Substitutions in a minibinder against an ArsR family regulator

A glycine in the middle of a helix is the most distinctive residue of this site, leaving a bare stretch of backbone beside a histidine and a cysteine. The target was an ArsR family transcriptional regulator from Micromonosporaceae, possibly just one domain of it, and the binder was a 90-residue minibinder. All structures and outcomes here came from model predictions, and none from experiment.

Target sequence: MTIPVVASRADVQVAARLFHGLAEPTRLALLTVLLDGERTVTELVRAVGASQSGVSGHLACLRSCGLVTSSPGPGRSVRYRLASTSLHTLLRAAEELLADGGHPVTLCAEQGSQYL

Starting binder: MKYSEKVKEKAKKFLEIAEKVLEENGVSEEKAEKFLEEFEEEFIEEIDEFVDDYDINEIFLEAVEIFITDEFGLDAEKIMKELKELAKEN

Predicted structure:
Amino acid sequence: MTIPVVASRADVQVAARLFHGLAEPTRLALLTVLLDGERTVTELVRAVGASQSGVSGHLACLRSCGLVTSSPGPGRSVRYRLASTSLHTLLRAAEELLADGGHPVTLCAEQGSQYL
Amino acid sequence: MKYSEKVKEKAKKFLEIAEKVLEENGVSEEKAEKFLEEFEEEFIEEIDEFVDDYDINEIFLEAVEIFITDEFGLDAEKIMKELKELAKEN
């Protein structure tokens, strides 16, 4: 027999912060680009069509949320990547959920399709 | 108001400090102003939802580090040390 357990308020708030970080369209677009591999800020700016300063702010937010990490690249470039492969699983589940509701989208493009 | 009073106050202080530091490190006034205006329009107005969940000063400092390195090619270690000192005072 299983006793129902309501998630704690603290746990719900931690989970809500994750979804809050994902809910901004530019941040979500950045994450979808990073599904296909590491990128520099310049490459991300080109892919999502926002200003460099805006992308820098959103990347800072994503790093603060623990969703991306960075490392040195060639020259002075810094390369950004997803912090966990769990994000791929989460975004694919979001695709499936949206398709079930009649709103099919592509977030996890296998060949790098992107909105421009 | 485009964003909450909490975000507005912190953003104003941060933008003033960031502009001063960029200009002191060789970024022209015009270039610094344009860059920070875009930062405000494209990011600060969107961060309002995070202010109660995160340390907004740390997010601002991280964003400056990113664009100092990638956009302006400046010595981020030295400049970020200076910014962190000024941000603690405010």

The starting design was the current lead at the outset, and the model could not place it on the target with confidence. Each trial was built on the current lead and compared with it. Substitutions always refer to the binder.

Trial 1. Upon p.Ile59Leu and p.Ile66Thr, both in helix 3, the complex was predicted to form less readily. The first rearranged a hydrophobic side chain, and the second made one smaller and more polar. Neither design had a reliable pose, so no contact explained the drop, and the pair was discarded.

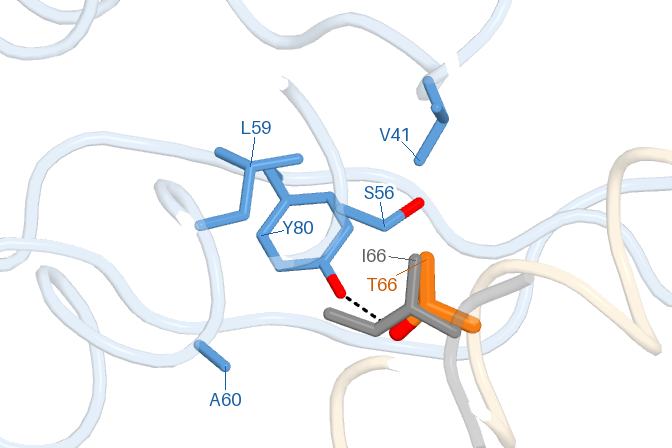
Close-up of p.Ile66Thr by target Val41, Leu59 and Tyr80, with the old side chain gray, the new one orange and target residues blue. These views use one predicted model apiece and draw its polar contacts as dashes; the discussion ignores those that don't recur across predictions.

Trial 2. Taken on its own, p.Glu38Gln in helix 2 appeared roughly neutral for predicted binding. It removed a charge while keeping the side chain's length, but the placement remained uncertain. The binder kept Glu38.

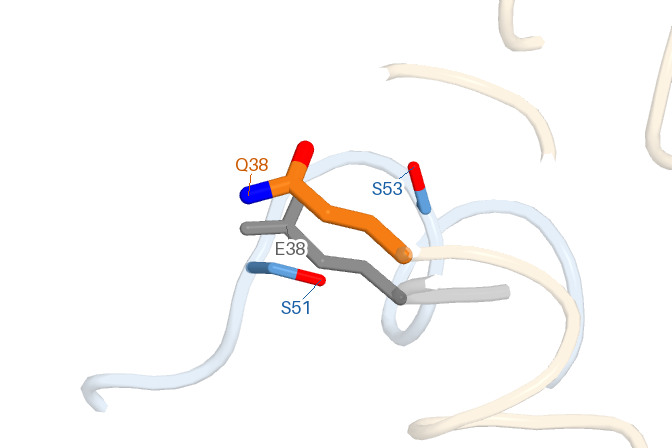
Close-up of p.Glu38Gln with target Ser51 and Ser53.

Trial 3. I'd call p.Phe43Tyr in helix 2 with p.Glu62Met in helix 3 a loser for predicted binding. One added a hydroxyl to a ring, and the other replaced an acid with a hydrophobic chain. With no trustworthy pose to assign blame from, the reason stayed unknown, and both were dropped.

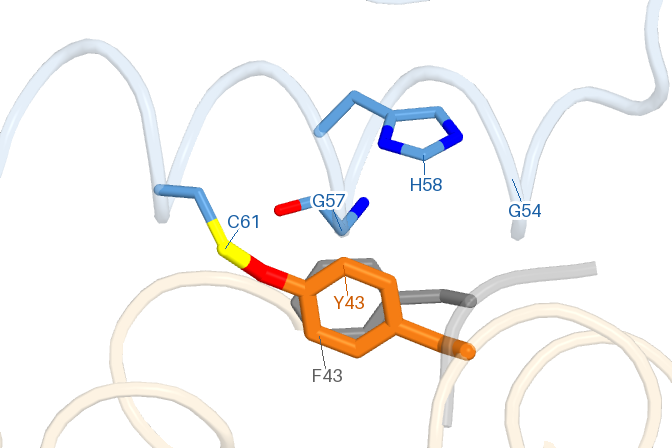
Close-up of p.Phe43Tyr with target Gly57, His58 and Cys61.

Trial 4. Upon p.Ile59Val, the modelled complex formed about as readily. Trimming one carbon from this helix 3 side chain did nothing to settle the pose, and the current lead stayed.

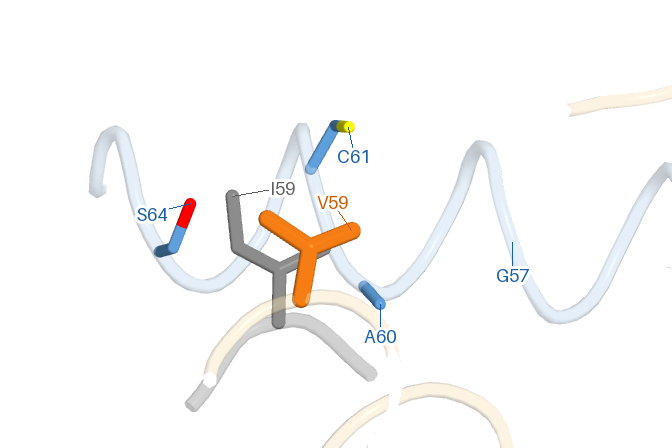
Close-up of p.Ile59Val with target Ala60, Cys61 and Ser64.

Trial 5. Taken as a pair, p.Glu38Trp and p.Asp70Tyr appeared to disfavor predicted binding. Acids in helices 2 and 3 became bulky aromatics, again without a dependable pose to interpret. Neither was kept.

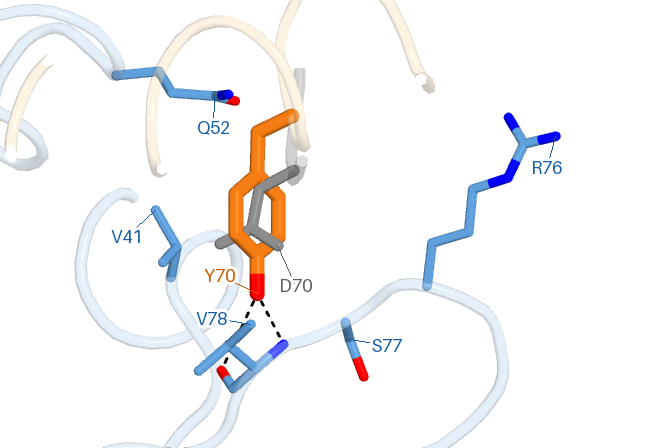
Close-up of p.Asp70Tyr with target Val41, Gln52 and Arg76.

Trial 6. I'd call p.Phe67Tyr with p.Gly73Asp a winner for predicted binding. A confident pose emerged for the first time. The binder's Tyr67, in helix 3, lay against target Gln52 and Ser53, while its Asp73, in the following loop, made a salt bridge with target Arg76. A hydroxyl-bearing ring plausibly suited that polar surface, and the acid supplied a charge that glycine lacked. Their separate shares were unknown, and both entered the current lead.

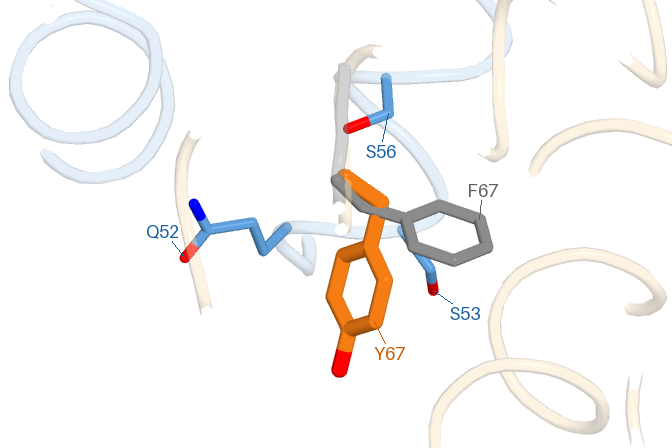
Close-up of p.Phe67Tyr with target Gln52, Ser53 and Ser56.

Trial 7. Upon p.Glu38His and p.Phe39Tyr in helix 2, the complex was predicted to form far less readily. The binder's Glu38 had rested on target Ser51, and its Phe39 had both packed against target Ser53 and hydrogen-bonded to it through the binder backbone. The variant lost its defined pose, suggesting that this patch was sensitive to at least one of the changes. It was rejected.

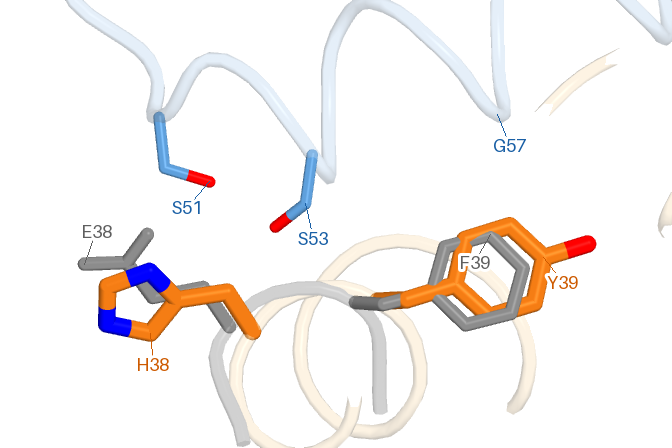
Close-up of p.Phe39Tyr and p.Glu38His with target Ser51, Ser53 and Gly57.

Trial 8. Taken together, p.Glu46Met and p.Ala63Ile appeared to disfavor modelled binding. The binder's Glu46, in helix 2, had sat near the like charge of target Glu24, and its Ala63, in helix 3, had grazed target Ser56, Gly57 and Ala60. Removing a repulsion sounded helpful, but the pose became uncertain. Isoleucine may have been too bulky so close to the target helix, though the pair could not prove it. Both were set aside.

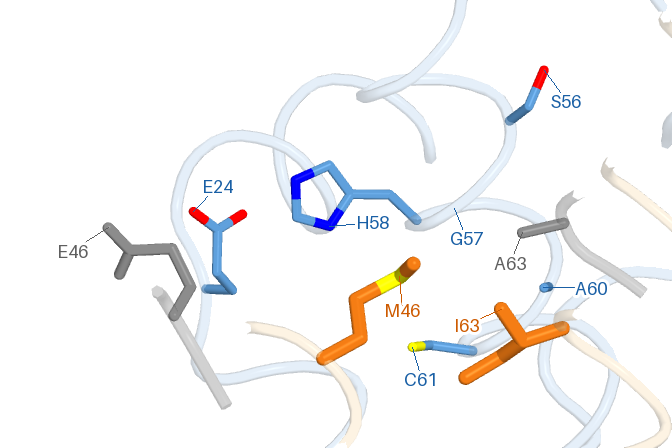
Close-up of p.Ala63Ile and p.Glu46Met with target Glu24, Ser56, Gly57 and Ala60.

Trial 9. I'd call p.Glu42Arg in helix 2 a loser for predicted binding. The binder's Glu42 had packed on target Ser51 and hydrogen-bonded to both its side chain and its backbone, while its own backbone bonded to target His58. Arginine, longer and a hydrogen-bond donor, probably could not replace an acceptor there. No reliable pose remained, and glutamate stayed.

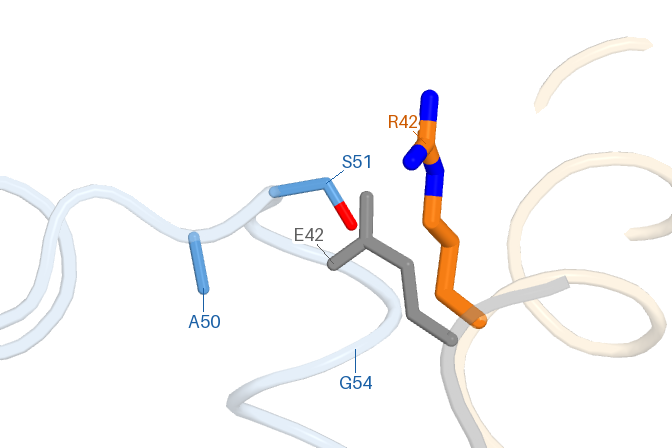
Close-up of p.Glu42Arg with target Ala50, Ser51 and Gly54.

Trial 10. Upon p.Asp48Gln and p.Phe72Gln, the computed complex formed less readily. The binder's Asp48, in helix 2, had made no lasting contact, and its loop residue Phe72 had only brushed target Arg76. Such sparse contacts did not explain why the pose dissolved, although an effect on the binder's own fold was possible. The pair was dropped.

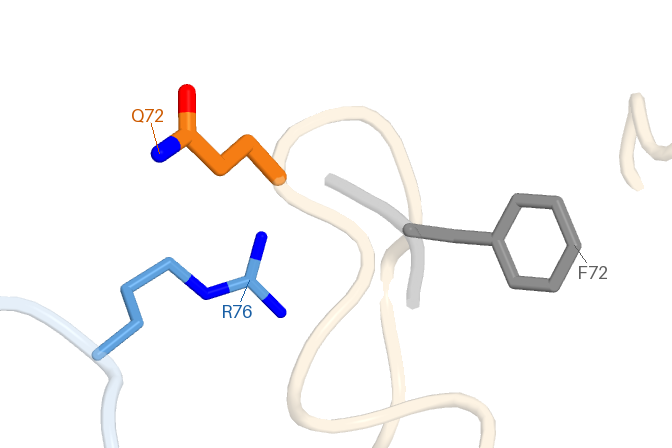
Close-up of p.Phe72Gln with target Arg76, the variant laid onto the earlier design's pose.

Trial 11. Taken on its own, p.Glu46Ile appeared about neutral for predicted binding. An acid near target Glu24 gave way to a side chain that packed on target Gly54, Gly57 and His58. The binder's Glu42 gained hydrogen bonds to target Ser53 and Gly54, and its Glu49 gained a salt bridge with target Arg27. However, its Glu38 and Glu42 stopped packing on target Ser51, and its Phe39 lost the backbone bond to target Ser53. Gains and losses seemingly cancelled, and the substitution was not kept.

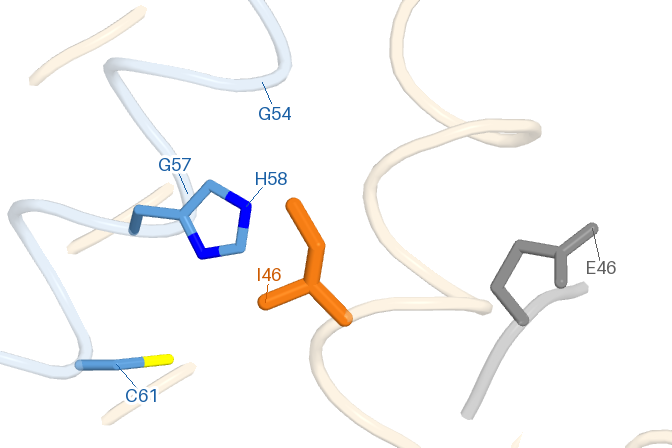
Close-up of p.Glu46Ile with target Gly54, Gly57 and His58, the old binder laid onto the new pose.

Trial 12. I'd call p.Phe39Gln a heavy loser for predicted binding. The ring that had covered target Ser53 became a flexible amide, and the model could no longer place the binder confidently. This single change showed that the position mattered, perhaps because the ring both met the target and supported helix 2. Phenylalanine stayed.

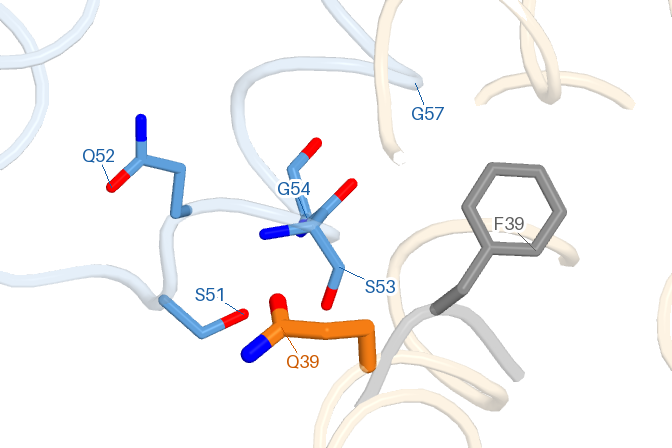
Close-up of p.Phe39Gln with target Ser51, Ser53 and Gly54, the variant laid onto the earlier design's pose.

Trial 13. Upon p.Phe43Val, the complex was predicted to form less readily. The binder's Phe43 had lain across target Gly57, His58 and Cys61, and the variant had no settled pose. A glycine leaves room for a flat ring to approach the helix, and valine was probably too short to fill it. The substitution was discarded.

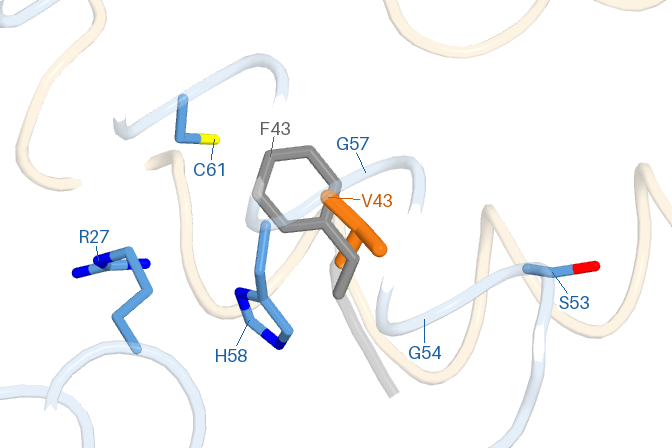
Close-up of p.Phe43Val with target Gly57, His58 and Cys61.

Trial 14. Taken as a pair, p.Val51Pro and p.Glu62Asp appeared to favor predicted binding. In the loop after helix 2, the binder's Val51 had lacked a stable contact, whereas Pro51 packed on target His20 and may have stiffened the loop. In helix 3, its Asp62 kept glutamate's packing on target Ala60 and added a salt bridge with target Arg63.

Elsewhere, the backbone bond to target Ser53 passed from the binder's Phe39 to its Glu38, which left target Ser51, and its Phe43 lost target Cys61. Either substitution could have driven the gain, and both joined the current lead.

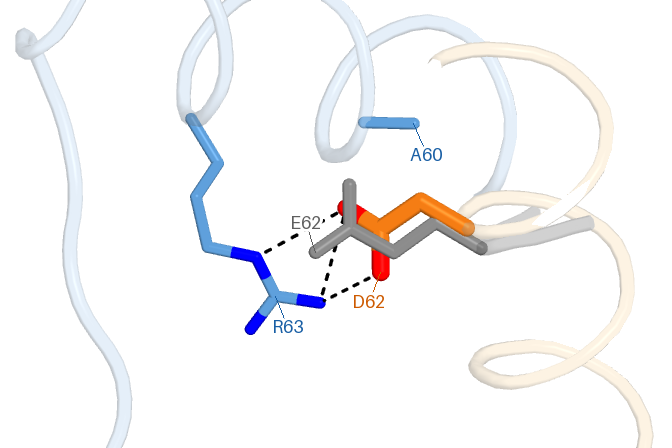
Close-up of p.Glu62Asp with target Ala60 and Arg63.

Trial 15. I'd call p.Ala63Asp a severe loser for predicted binding. Alanine had sat lightly against target Ser56, Gly57 and Ala60, and with aspartate the pose was no longer credible. As with isoleucine earlier, there was probably too little room, and burying a charge would have added to the cost. Alanine was retained.

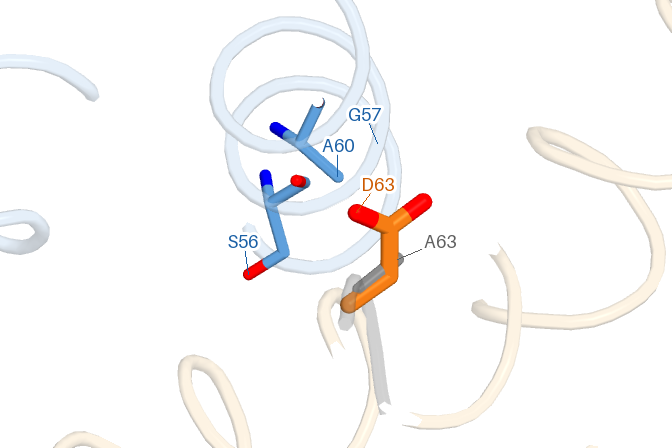
Close-up of p.Ala63Asp with target Ser56, Gly57 and Ala60, the variant laid onto the earlier design's pose.

Trial 16. Upon p.Glu71Lys in helix 3, the modelled complex formed far more readily. Glutamate had packed on target Gln52 and hydrogen-bonded to it, yet lysine hardly reached it. The binder's Glu38 regained target Ser51 and bonded to the backbone of target Gln52. Against that, its Glu49 came near the like charge of target Glu24, its Tyr54 left target His20, and its Ile59 left target Ser64.

These contacts did not readily explain so large a gain. Lysine may have eased repulsion within a very acidic binder or freed target Gln52 for other partners. It became part of the current lead.

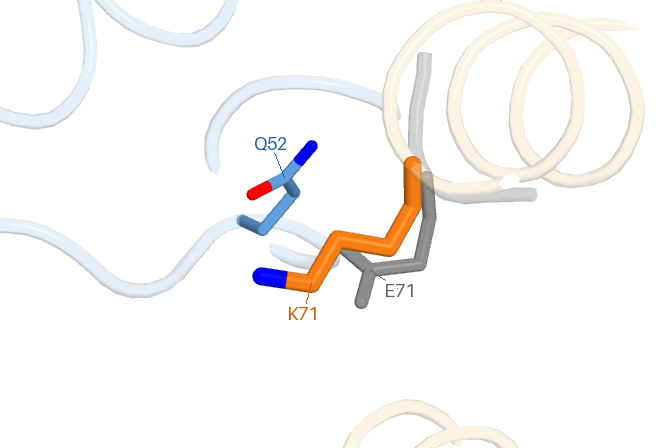
Close-up of p.Glu71Lys with target Gln52.

Trial 17. Taken together, p.Glu46Ile and p.Phe50Tyr appeared to strongly disfavor predicted binding. The binder's position 46, by then without a steady partner, gained packing on target Gly57. Its loop residue Phe50 had covered target Gly57, His58 and Cys61, but tyrosine kept only Cys61. The binder's Glu38 and Glu42 also left target Ser51, and new contacts with target His20 and Ser64 did not compensate.

Since p.Glu46Ile had been neutral earlier, I suspected the added hydroxyl, though the binder had changed in between. Neither was carried forward.

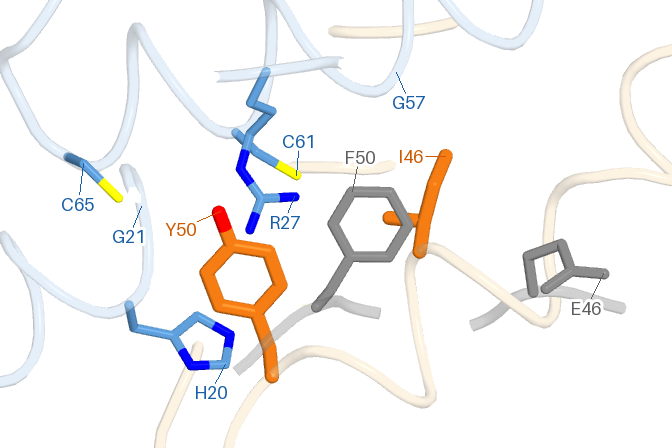
Close-up of p.Phe50Tyr and p.Glu46Ile with target His20, Gly57 and Cys61, the old binder laid onto the new pose.

Trial 18. I'd call p.Phe39Val with p.Glu58Asp a heavy loser for predicted binding. The binder's Phe39 had packed on target Ser53, while its Glu58, in helix 3, had just skimmed target Ser64. The variant had no convincing pose and was rejected. Losing the ring was the likelier cause, given trial 12, but it was not isolated here.

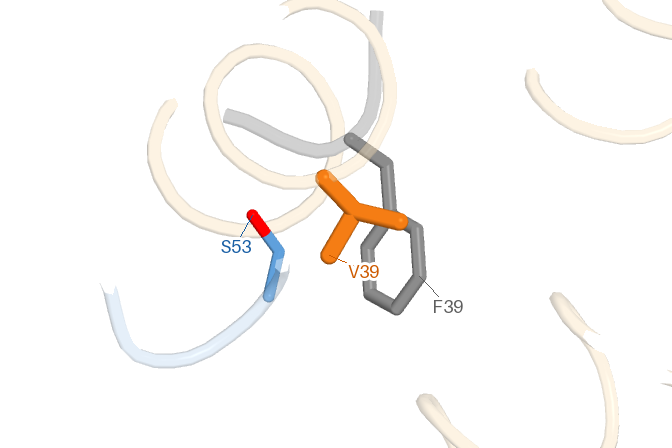
Close-up of p.Phe39Val with target Ser53, the variant laid onto the earlier design's pose.

Trial 19. Upon p.Asp52Glu and p.Tyr54Leu, both in the loop before helix 3, the complex was predicted to form less readily. The binder's position 52 went from no steady contact to a faint one with target His20. Its Tyr54 had hydrogen-bonded to the backbones of target Arg17 and Gly21 and packed on those residues, Cys61 and Cys65. Leucine, with neither ring nor hydroxyl, kept only the packing on Arg17, which probably accounted for much of the decline.

The binder's Glu38 also lost contacts with target Ser51, Gln52 and Ser53, while its Ile59 regained target Ser64. The pair was not kept.

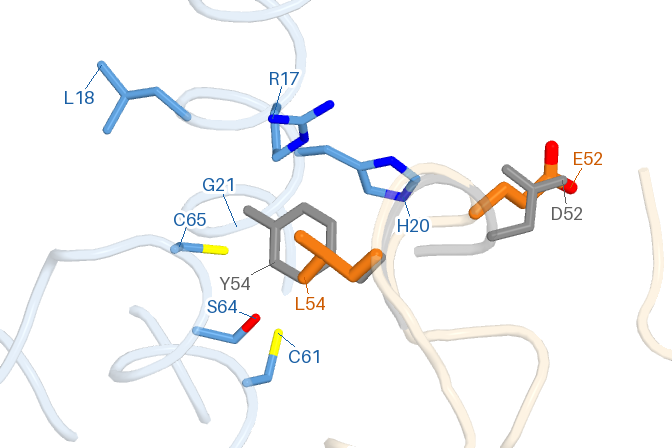
Close-up of p.Tyr54Leu and p.Asp52Glu with target Arg17, His20, Gly21, Cys61 and Cys65.

The best design overall came from trial 16 and carried p.Val51Pro, p.Glu62Asp, p.Phe67Tyr, p.Glu71Lys and p.Gly73Asp. It was predicted to bind far better than the start, with a confidently modelled interface.

Final binder: MKYSEKVKEKAKKFLEIAEKVLEENGVSEEKAEKFLEEFEEEFIEEIDEFPDDYDINEIFLDAVEIYITDKFDLDAEKIMKELKELAKEN

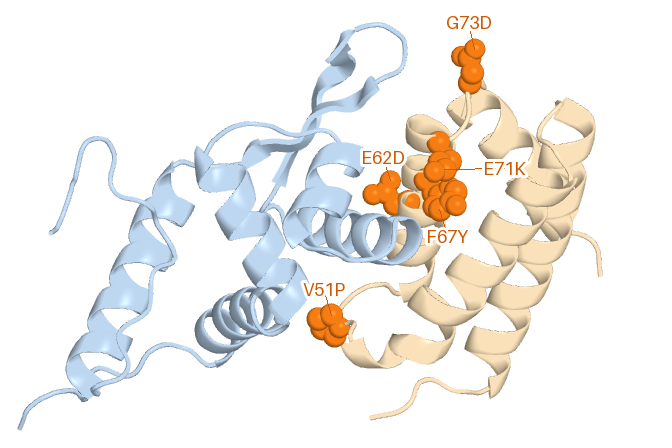
The whole final complex, with the target pale blue, the binder pale orange and side chains that differ from the start as orange spheres.

For this target, the predictions favored aromatic rings over the small residues of its helices. These were the binder's Phe39 on target Ser53, its Phe43 and Phe50 on target Gly57, and its Tyr54 reaching the target backbone at Arg17 and Gly21. They favored a small residue at binder position 63, with hydrophobic Ile66 nearby covering target Leu59, Ala60 and Tyr80.

Around that core, the favored design placed its acids Glu38 and Glu42 by target Ser51, Tyr67 and Asp70 by target Gln52, and Pro51 on target His20. Its Asp62 and Asp73 paired with target Arg63 and Arg76, although each arrived alongside another substitution. Lysine was strongly preferred to glutamate at binder position 71.

The predictions argued against replacing Phe39, shrinking Phe43, putting arginine at binder position 42 or putting aspartate at 63. Less certainly, since they came only in pairs, they also disfavored added bulk at 63, a hydroxyl on Phe50 and the loss of Tyr54.